Student: The target is RNA 2',3'-cyclic phosphodiesterase from Methylomonas.

Target sequence: MKRLFFALWPDQNTLSACTTICKQLADCGKPVATNNLHVTLLFLGNINAQQQTELTLGAAKLRNIPTKLVLDRLEFWQKPKVLCLTPGAFDPNFLHFHAELTRIADQSGVITDSRPYRPHATLAKKARYKPDLSVKPVIWQSNGFCLAESLSSPSGVEYKILERWHDIDA

Starting minibinder: SAEAEFAALFSSMSPKKRRKVLRKARQIEGYFFMLLGDDFLEDDEDFDELLLEVIDGYEELDEEDKEAVKLLMKVVKKAAQ

The predicted pose of the binder on its target:
């Protein structure tokens, strides 16, 4: 069993921009480790080898991969105590692609979260307040989308990219 | 142990109730993962507080279902370590 999810991982320019903002959040919360920054597309949970094979084959057939977000808002979500970058608007293809991933997961017997999908990047946790900070919009770009594994260790959570897909036309 | 307590409680449930518990637990796990990543698994003490404050529909569960979901989340946390 592996703990898996589909995600967008940042390219280097995106990572640099997010890291700059994360440093400014250190006084009001605990910044996310730079290697862990991502936008989750779909959380899968604990997945066996047959399910992983089916998910991988299904994911490889997908087209029109949404890899760009304009993250122009810094939001404080008070109940979970997180500071996130969110888009004021985003390509509706994100919702279609999330639905396609959800169908693939359902066909493999994976139970997923049925709540509406909200693309975002969490930058800090255990946040106490929203800082008085003007953020320059982050142009989030990724090189395709990934299947990633979540690994726990005594030193914290690590994410390992298992598969990456790009549009076939490229 | 949380595994033994969950197994006893879950085995006493109907197939419909088992599916309901698993679905709710998955929804809670997905919610916390979307917000926090797997760091939400770090502290058992904060776990119940987060469930009560952030999960729509959790308070509508009967007490047996709430207990089963809490136990399952503890089992998931141990398996992730």
């Amino acid at each position: 069993m592996k703990r898996l999810f589909f995600a967008l991982w940042p390219d280097q320019n995106t990572l640099s921009a997010c890291t700059t903002i994360c440093k400014q959040l250190a006084d009001c919360g605990k910044p996310v480790a730079t290697n862990n920054l991502h936008v989750t597309l779909l959380f899968l949970g604990n997945i066996n080898a047959q399910q992983q094979t089916e998910l991988t084959l299904g994911a490889a057939k997908l087209r029109n991969i949404p890899t760009k977000l304009v993250l122009d808002r810094l939001e404080f979500w008070q109940k979970p105590k997180v500071l996130c970058l969110t888009p004021g608007a985003f390509d509706p293809n994100f919702l279609h692609f999330h639905a396609e991933l959800t169908r693939i997961a359902d066909q493999s017997g994976v139970i997923t979260d049925s709540r509406p999908y909200r693309p975002h990047a969490t930058l800090a946790k255990k946040a106490r307040y929203k800082p008085d900070l003007s953020v320059k919009p982050v142009i989030w770009q990724s090189n395709g989308f990934c299947l990633a594994e979540s690994l726990s260790s005594p030193s914290g959570v690590e994410y390992k990219i298992l598969e990456r897909w790009h549009d076939i036309d490229a | 142990s949380a595994e033994a307590e969950f197994a006893a409680l879950f085995s006493s449930m109907s197939p419909k109730k088992r599916r309901k518990v698993l679905r709710k637990a998955r929804q809670i796990e997905g919610y916390f993962f979307m917000l926090l990543g797997d760091d939400f698994l770090e502290d058992d003490e904060d776990f119940d507080e987060l469930l009560l404050e952030v999960i729509d529909g959790y308070e509508e569960l009967d007490e047996e279902d709430k207990e089963a979901v809490k136990l399952l989340m503890k089992v998931v946390k141990k398996a992730a370590q």

Tutor: All structures and binding outcomes here are computed, not measured.

Student: What happens if the binder gets R to I at position 23, F to M at 33 and Q to Y at 81?

Tutor: The modelled interaction gets weaker, with no reliable pose. In the starting binder's second helix, R23 rests on target I111, and F33 sits among target F5, T40, F43 and Y159. The terminal Q81 only grazes the target. Flexible methionine may fill that aromatic site less well than a ring, though the changes can't be separated.

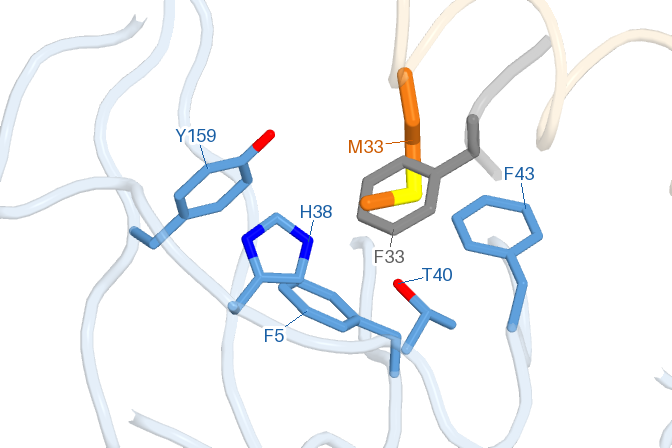
F to M at position 33 near target F5, T40, F43 and Y159, with the old side chain gray, the new orange and target residues blue. Here and below, any dashes link polar atoms that lie close in one sampled model; the text counts only contacts that most of the models share.

Student: And E to D at position 60, with D to E at 65?

Tutor: The predicted interaction strengthens, making this the best design so far. Neither position, in a loop and the fourth helix respectively, keeps in contact with the target. Binder R26 gains hydrogen bonds to the backbone of target L44 and I111, but the contacts don't reveal why.

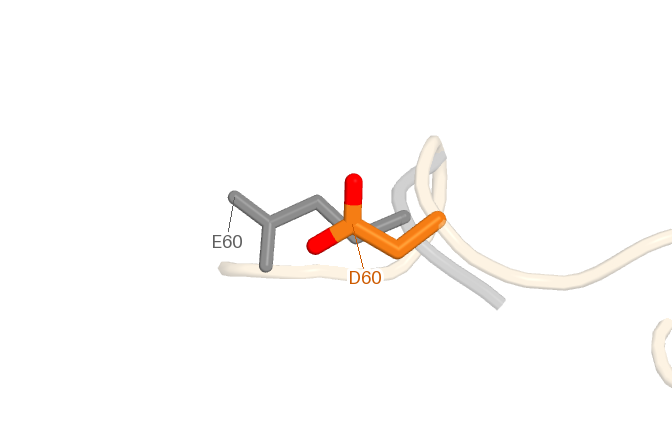
E to D at position 60, with no target residue close enough to draw.

Student: Next is Y to W at position 31, D to T at 38 and V to Y at 54.

Tutor: This mutant is much weaker in the model and finds no dependable pose. Before the changes, binder Y31 lies against target R115, and V54 against target K79. The binder's loop residue D38 forms a salt bridge with target R3 and hydrogen-bonds to S150. Threonine lacks that charge, and the larger rings may crowd their neighbours.

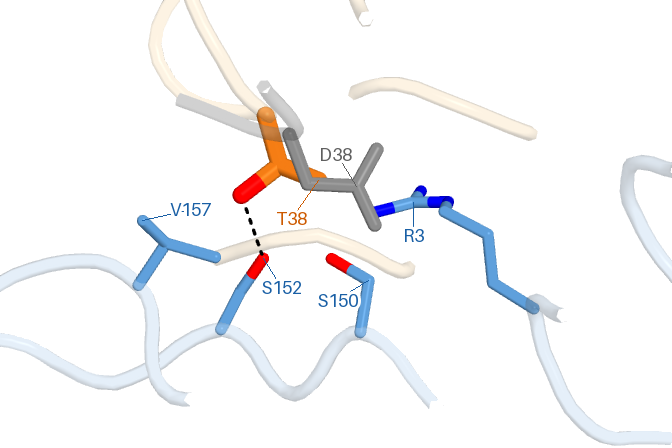
D to T at position 38, beside target R3, S150, S152 and V157.

Student: What about L to Y at position 35, E to I at 53 and A to T at 80?

Tutor: The modelled interaction weakens sharply, leaving the pose uncertain. Binder L35, in the second helix, normally nestles against target W77 and P80, where tyrosine may fit poorly. Isoleucine also can't keep the salt bridge from binder E53 to target K79, and threonine adds bulk where binder A80 meets target R3.

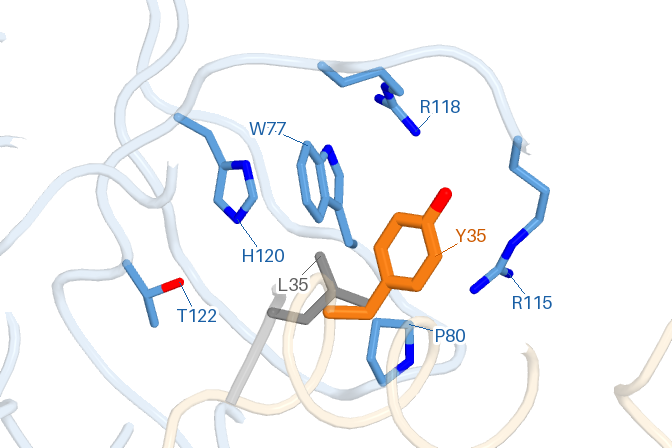
L to Y at position 35, near target W77, P80, H120 and T122.

Student: Suppose it's L to H at position 35, with E to D at 53?

Tutor: That gives a weaker predicted interaction, again without a trustworthy pose. Like tyrosine, histidine puts a ring with a polar group against target W77 and P80, which may prefer leucine. Aspartate keeps the charge but might not reach target K79.

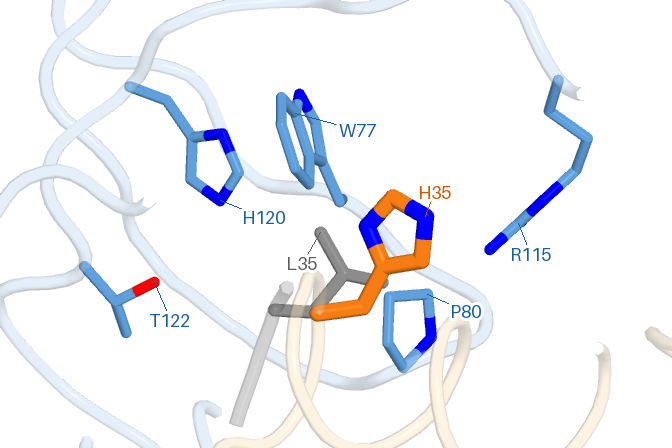
L to H at position 35, near target W77, P80, H120 and T122.

Student: How about G to A at position 30 and M to Q at 34?

Tutor: The modelled interaction gets stronger, and both changes carry forward. In the binder's second helix, G30 hardly reaches the target, whereas A30 touches target F43 and D113. Its methyl may fill a small gap and steady the helix. Binder Q34 gives up methionine's packing on target Y117 and H120, but keeps the T40 contact and the backbone hydrogen bond to H120.

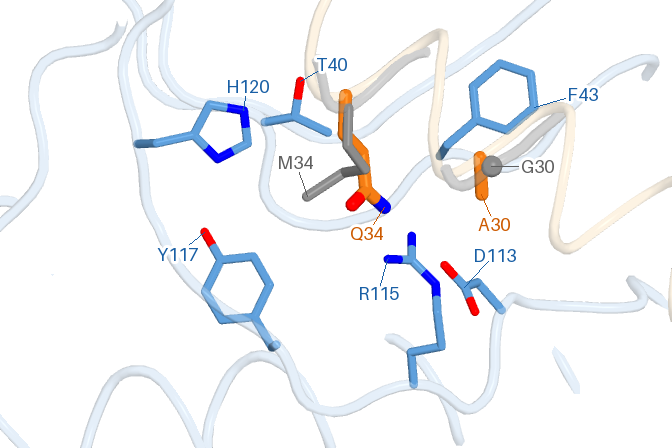
M to Q at position 34 and G to A at 30, among target T40, F43, D113, Y117 and H120.

Student: Then L to M at position 36, E to D at 42 and E to P at 53?

Tutor: The predicted interaction is weaker. Binder L36 touches target V82 and K125, also bonding to K125 through its backbone; M36 keeps V82 but trades K125 for P80. Proline loses the salt bridge to target K79 and may disturb the binder's third helix. Loop position 42 has no lasting contact either way.

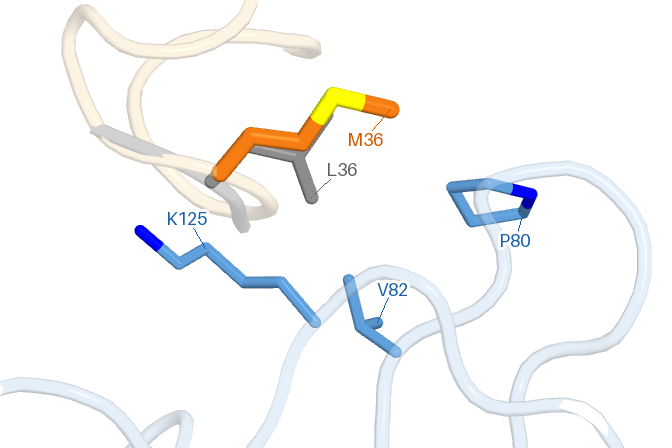
L to M at position 36, beside target P80, V82 and K125.

Student: What of A to T at position 30, F to L at 33, D to L at 38 and A to E at 80?

Tutor: A large weakening is predicted, with no credible pose. The binder loses its ring against target F5 and F43 and its D38 salt bridge to target R3. It also has larger side chains where alanines touched target F43 and R3. Any of these could contribute.

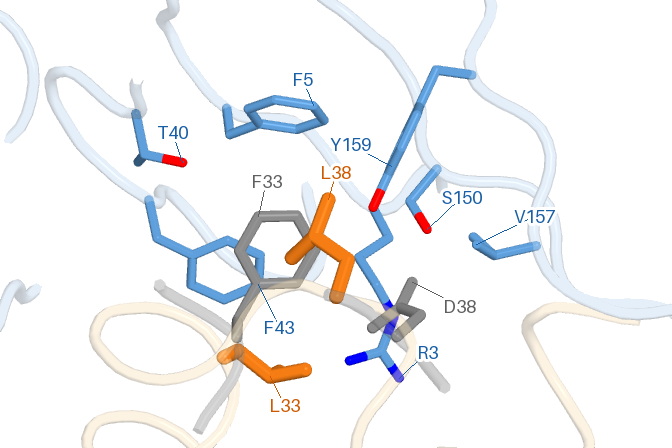
F to L at position 33 and D to L at 38, near target R3, F5, F43 and S150.

Student: And A to R at position 30, with E to L at 42?

Tutor: Here the modelled interaction is far weaker and the pose unresolved. Binder E42 has no steady contact to lose, which points toward position 30. Arginine could in principle pair with target D113, but the threonine and arginine mutants both suggest little room beside target F43.

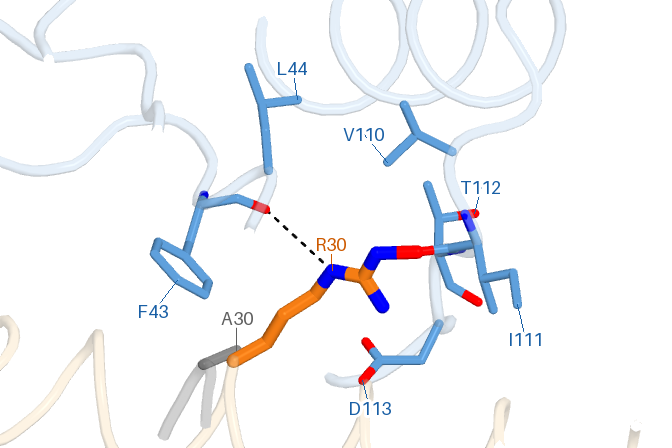
A to R at position 30, near target F43, I111, T112 and D113.

Student: What follows from V to I at position 54, E to P at 59 and K to E at 78?

Tutor: A stronger predicted interaction, so this becomes the best design so far. In the third helix, I54 loses valine's contact with target K79, and the other changed positions stay off the interface. Binder F33 regains target T40 and binder D39 meets target K125, so the benefit may be indirect.

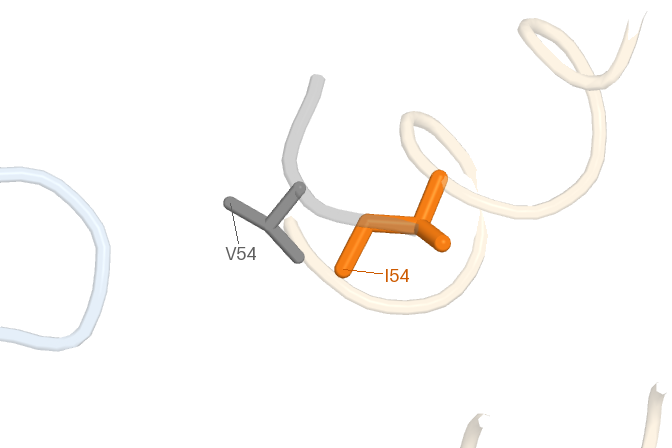
V to I at position 54, with the old binder laid onto the new pose and no target residue near enough to draw.

Student: Now E to P at position 45, F to Y at 47, Y to E at 58 and M to L at 73?

Tutor: The modelled interaction strengthens, and these changes stay. Binder Y58, in a loop, has no stable contact, but E58 forms a salt bridge with target R115, a plausible contributor. The binder's ring at 47 goes from brushing target P80 to brushing K125 and K126. Positions 45 and 73 remain off the interface.

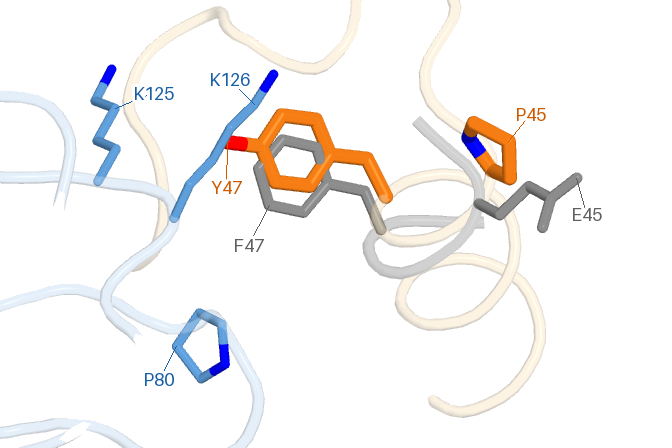
F to Y at position 47 and E to P at 45, with target P80, K125 and K126.

Student: What about M to L at position 13, K to A at 16 and L to Y at 22?

Tutor: This mutant is stronger in the predictions and takes over as the best design so far. From the binder's second helix, Y22 reaches target I111, which L22 doesn't steadily touch. Covering that hydrophobic side chain may help, although the changes at 13 and 16 could act without contacting the target.

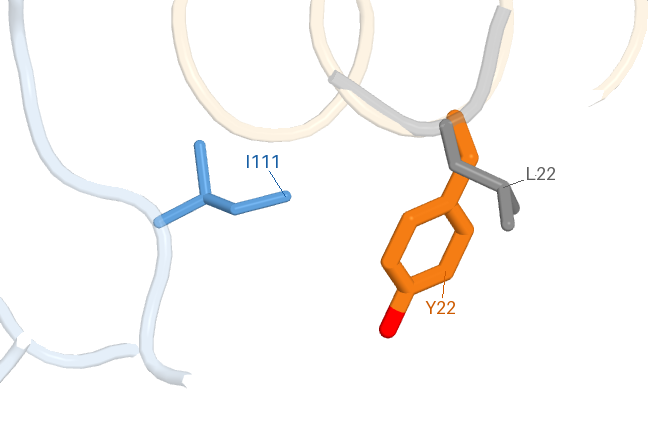
L to Y at position 22, beside target I111.

Student: And E to F at position 29, with E to W at 58?

Tutor: The modelled interaction gets much weaker. Binder E29, in the second helix, forms a salt bridge with target R3, as binder E58 does with target R115. The replacement rings only skim those arginines, suggesting that charge serves better than bulk here.

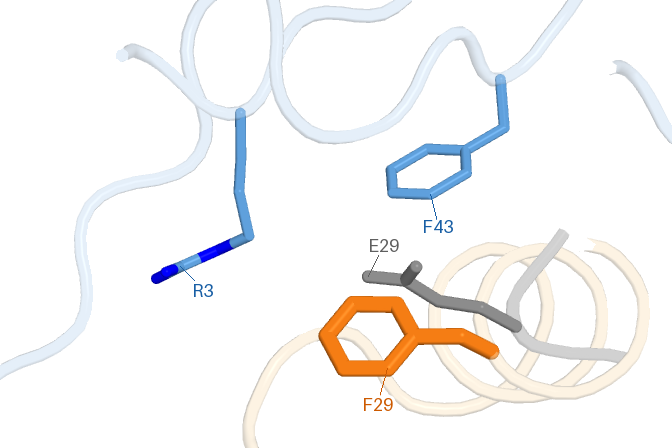
E to F at position 29, beside target R3 and F43.

Student: How do G to A at position 57 and K to R at 70 fare?

Tutor: The predicted interaction is essentially unchanged, so they aren't kept. These positions, in the third and fourth helices, have no steady target contact before or after.

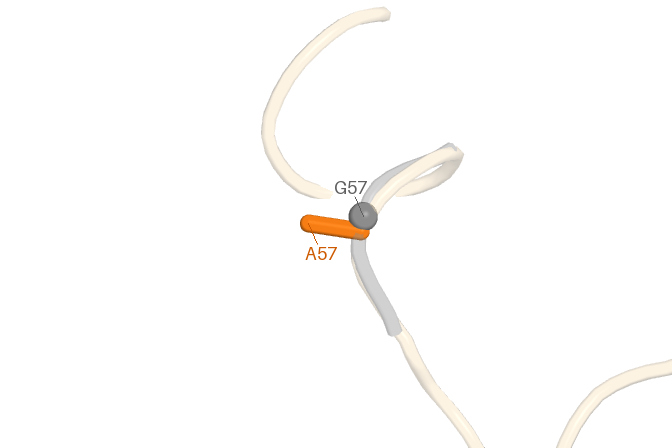
G to A at position 57, with no target residue within drawing range.

Student: What about Y to M at position 22, R to K at 23 and F to Q at 33?

Tutor: The modelled interaction weakens greatly. Binder K23 still touches target I111, but M22 scarcely does. Binder Q33 keeps target F43 while losing F5 and T40, and binder L36 and D38 shed contacts too. A polar amide probably suits this aromatic site poorly.

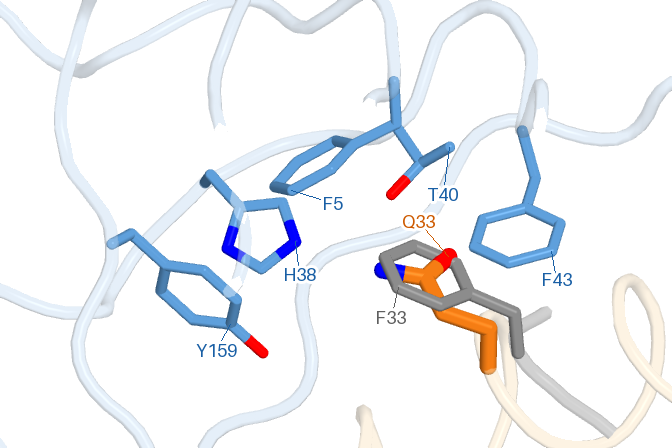
F to Q at position 33, among target F5, T40, F43 and Y159.

Student: And R to Q at position 18, A to S at 25 and L to D at 72?

Tutor: The predicted interaction stays about level, and the best design so far stands. None of these helical positions holds a target contact. Elsewhere, binder E42 gains a salt bridge to target K126 while binder L36 loses target V82.

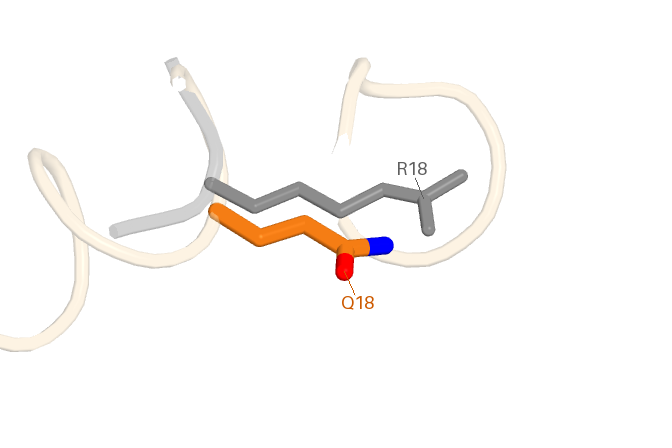
R to Q at position 18, with no target residue close enough to show.

Student: What about A to E at position 4 and D to E at 56?

Tutor: They make no appreciable difference to the modelled interaction and are left out. Both positions, in the first and third helices, stay clear of the target.

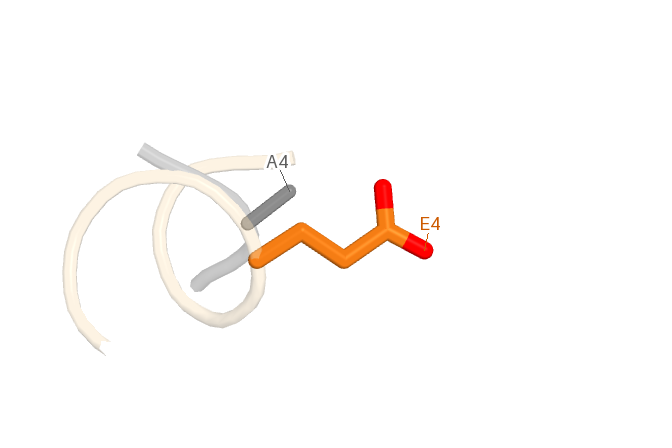
A to E at position 4, with no target residue nearby to draw.

Student: Which design is best overall, and what does this target want?

Tutor: The best is the mutant that introduces L13, A16 and Y22 on top of the earlier retained changes. Its predicted interaction is far stronger than the starting design's, with a confidently modelled interface.

Final sequence: SAEAEFAALFSSLSPAKRRKVYRKARQIEAYFFQLLGDDFLEDDPDYDELLLEIIDGEPDLDEEEKEAVKLLLKVVKEAAQ

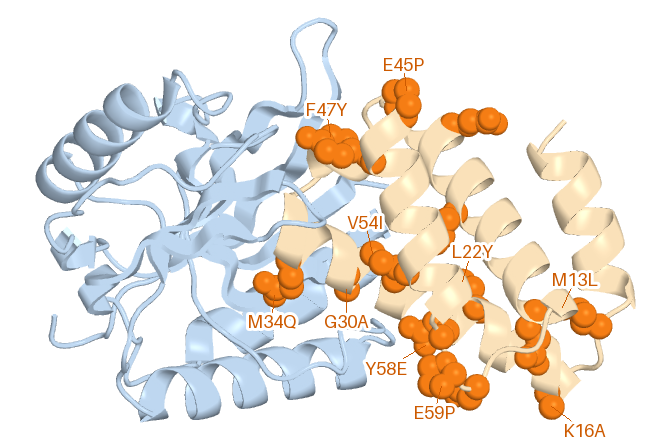
The final complex, with the target pale blue, the binder pale orange and side chains that differ from the start as orange spheres.

Tutor: Since the changes come in groups, preferences at single positions are inferences. The predictions favor a largely hydrophobic centre: binder F33 against target F5, T40 and F43, binder L35 against target W77 and P80, and binder L36 against target P80, V82 and K125. They also favor a small alanine at binder position 30, and binder Y22 joining R23 and R26 over target I111.

Around this centre, acidic binder side chains meet the target's positive charges: E29 and D38 pair with target R3, E58 with R115, D39 with K125, D44 with K126, D46 with K81 and E53 with K79.

The predictions argue against removing the binder's ring at 33, placing polar rings at 35, going beyond alanine in size at 30, or swapping the acids at 29, 38, 53 and 58 for uncharged residues.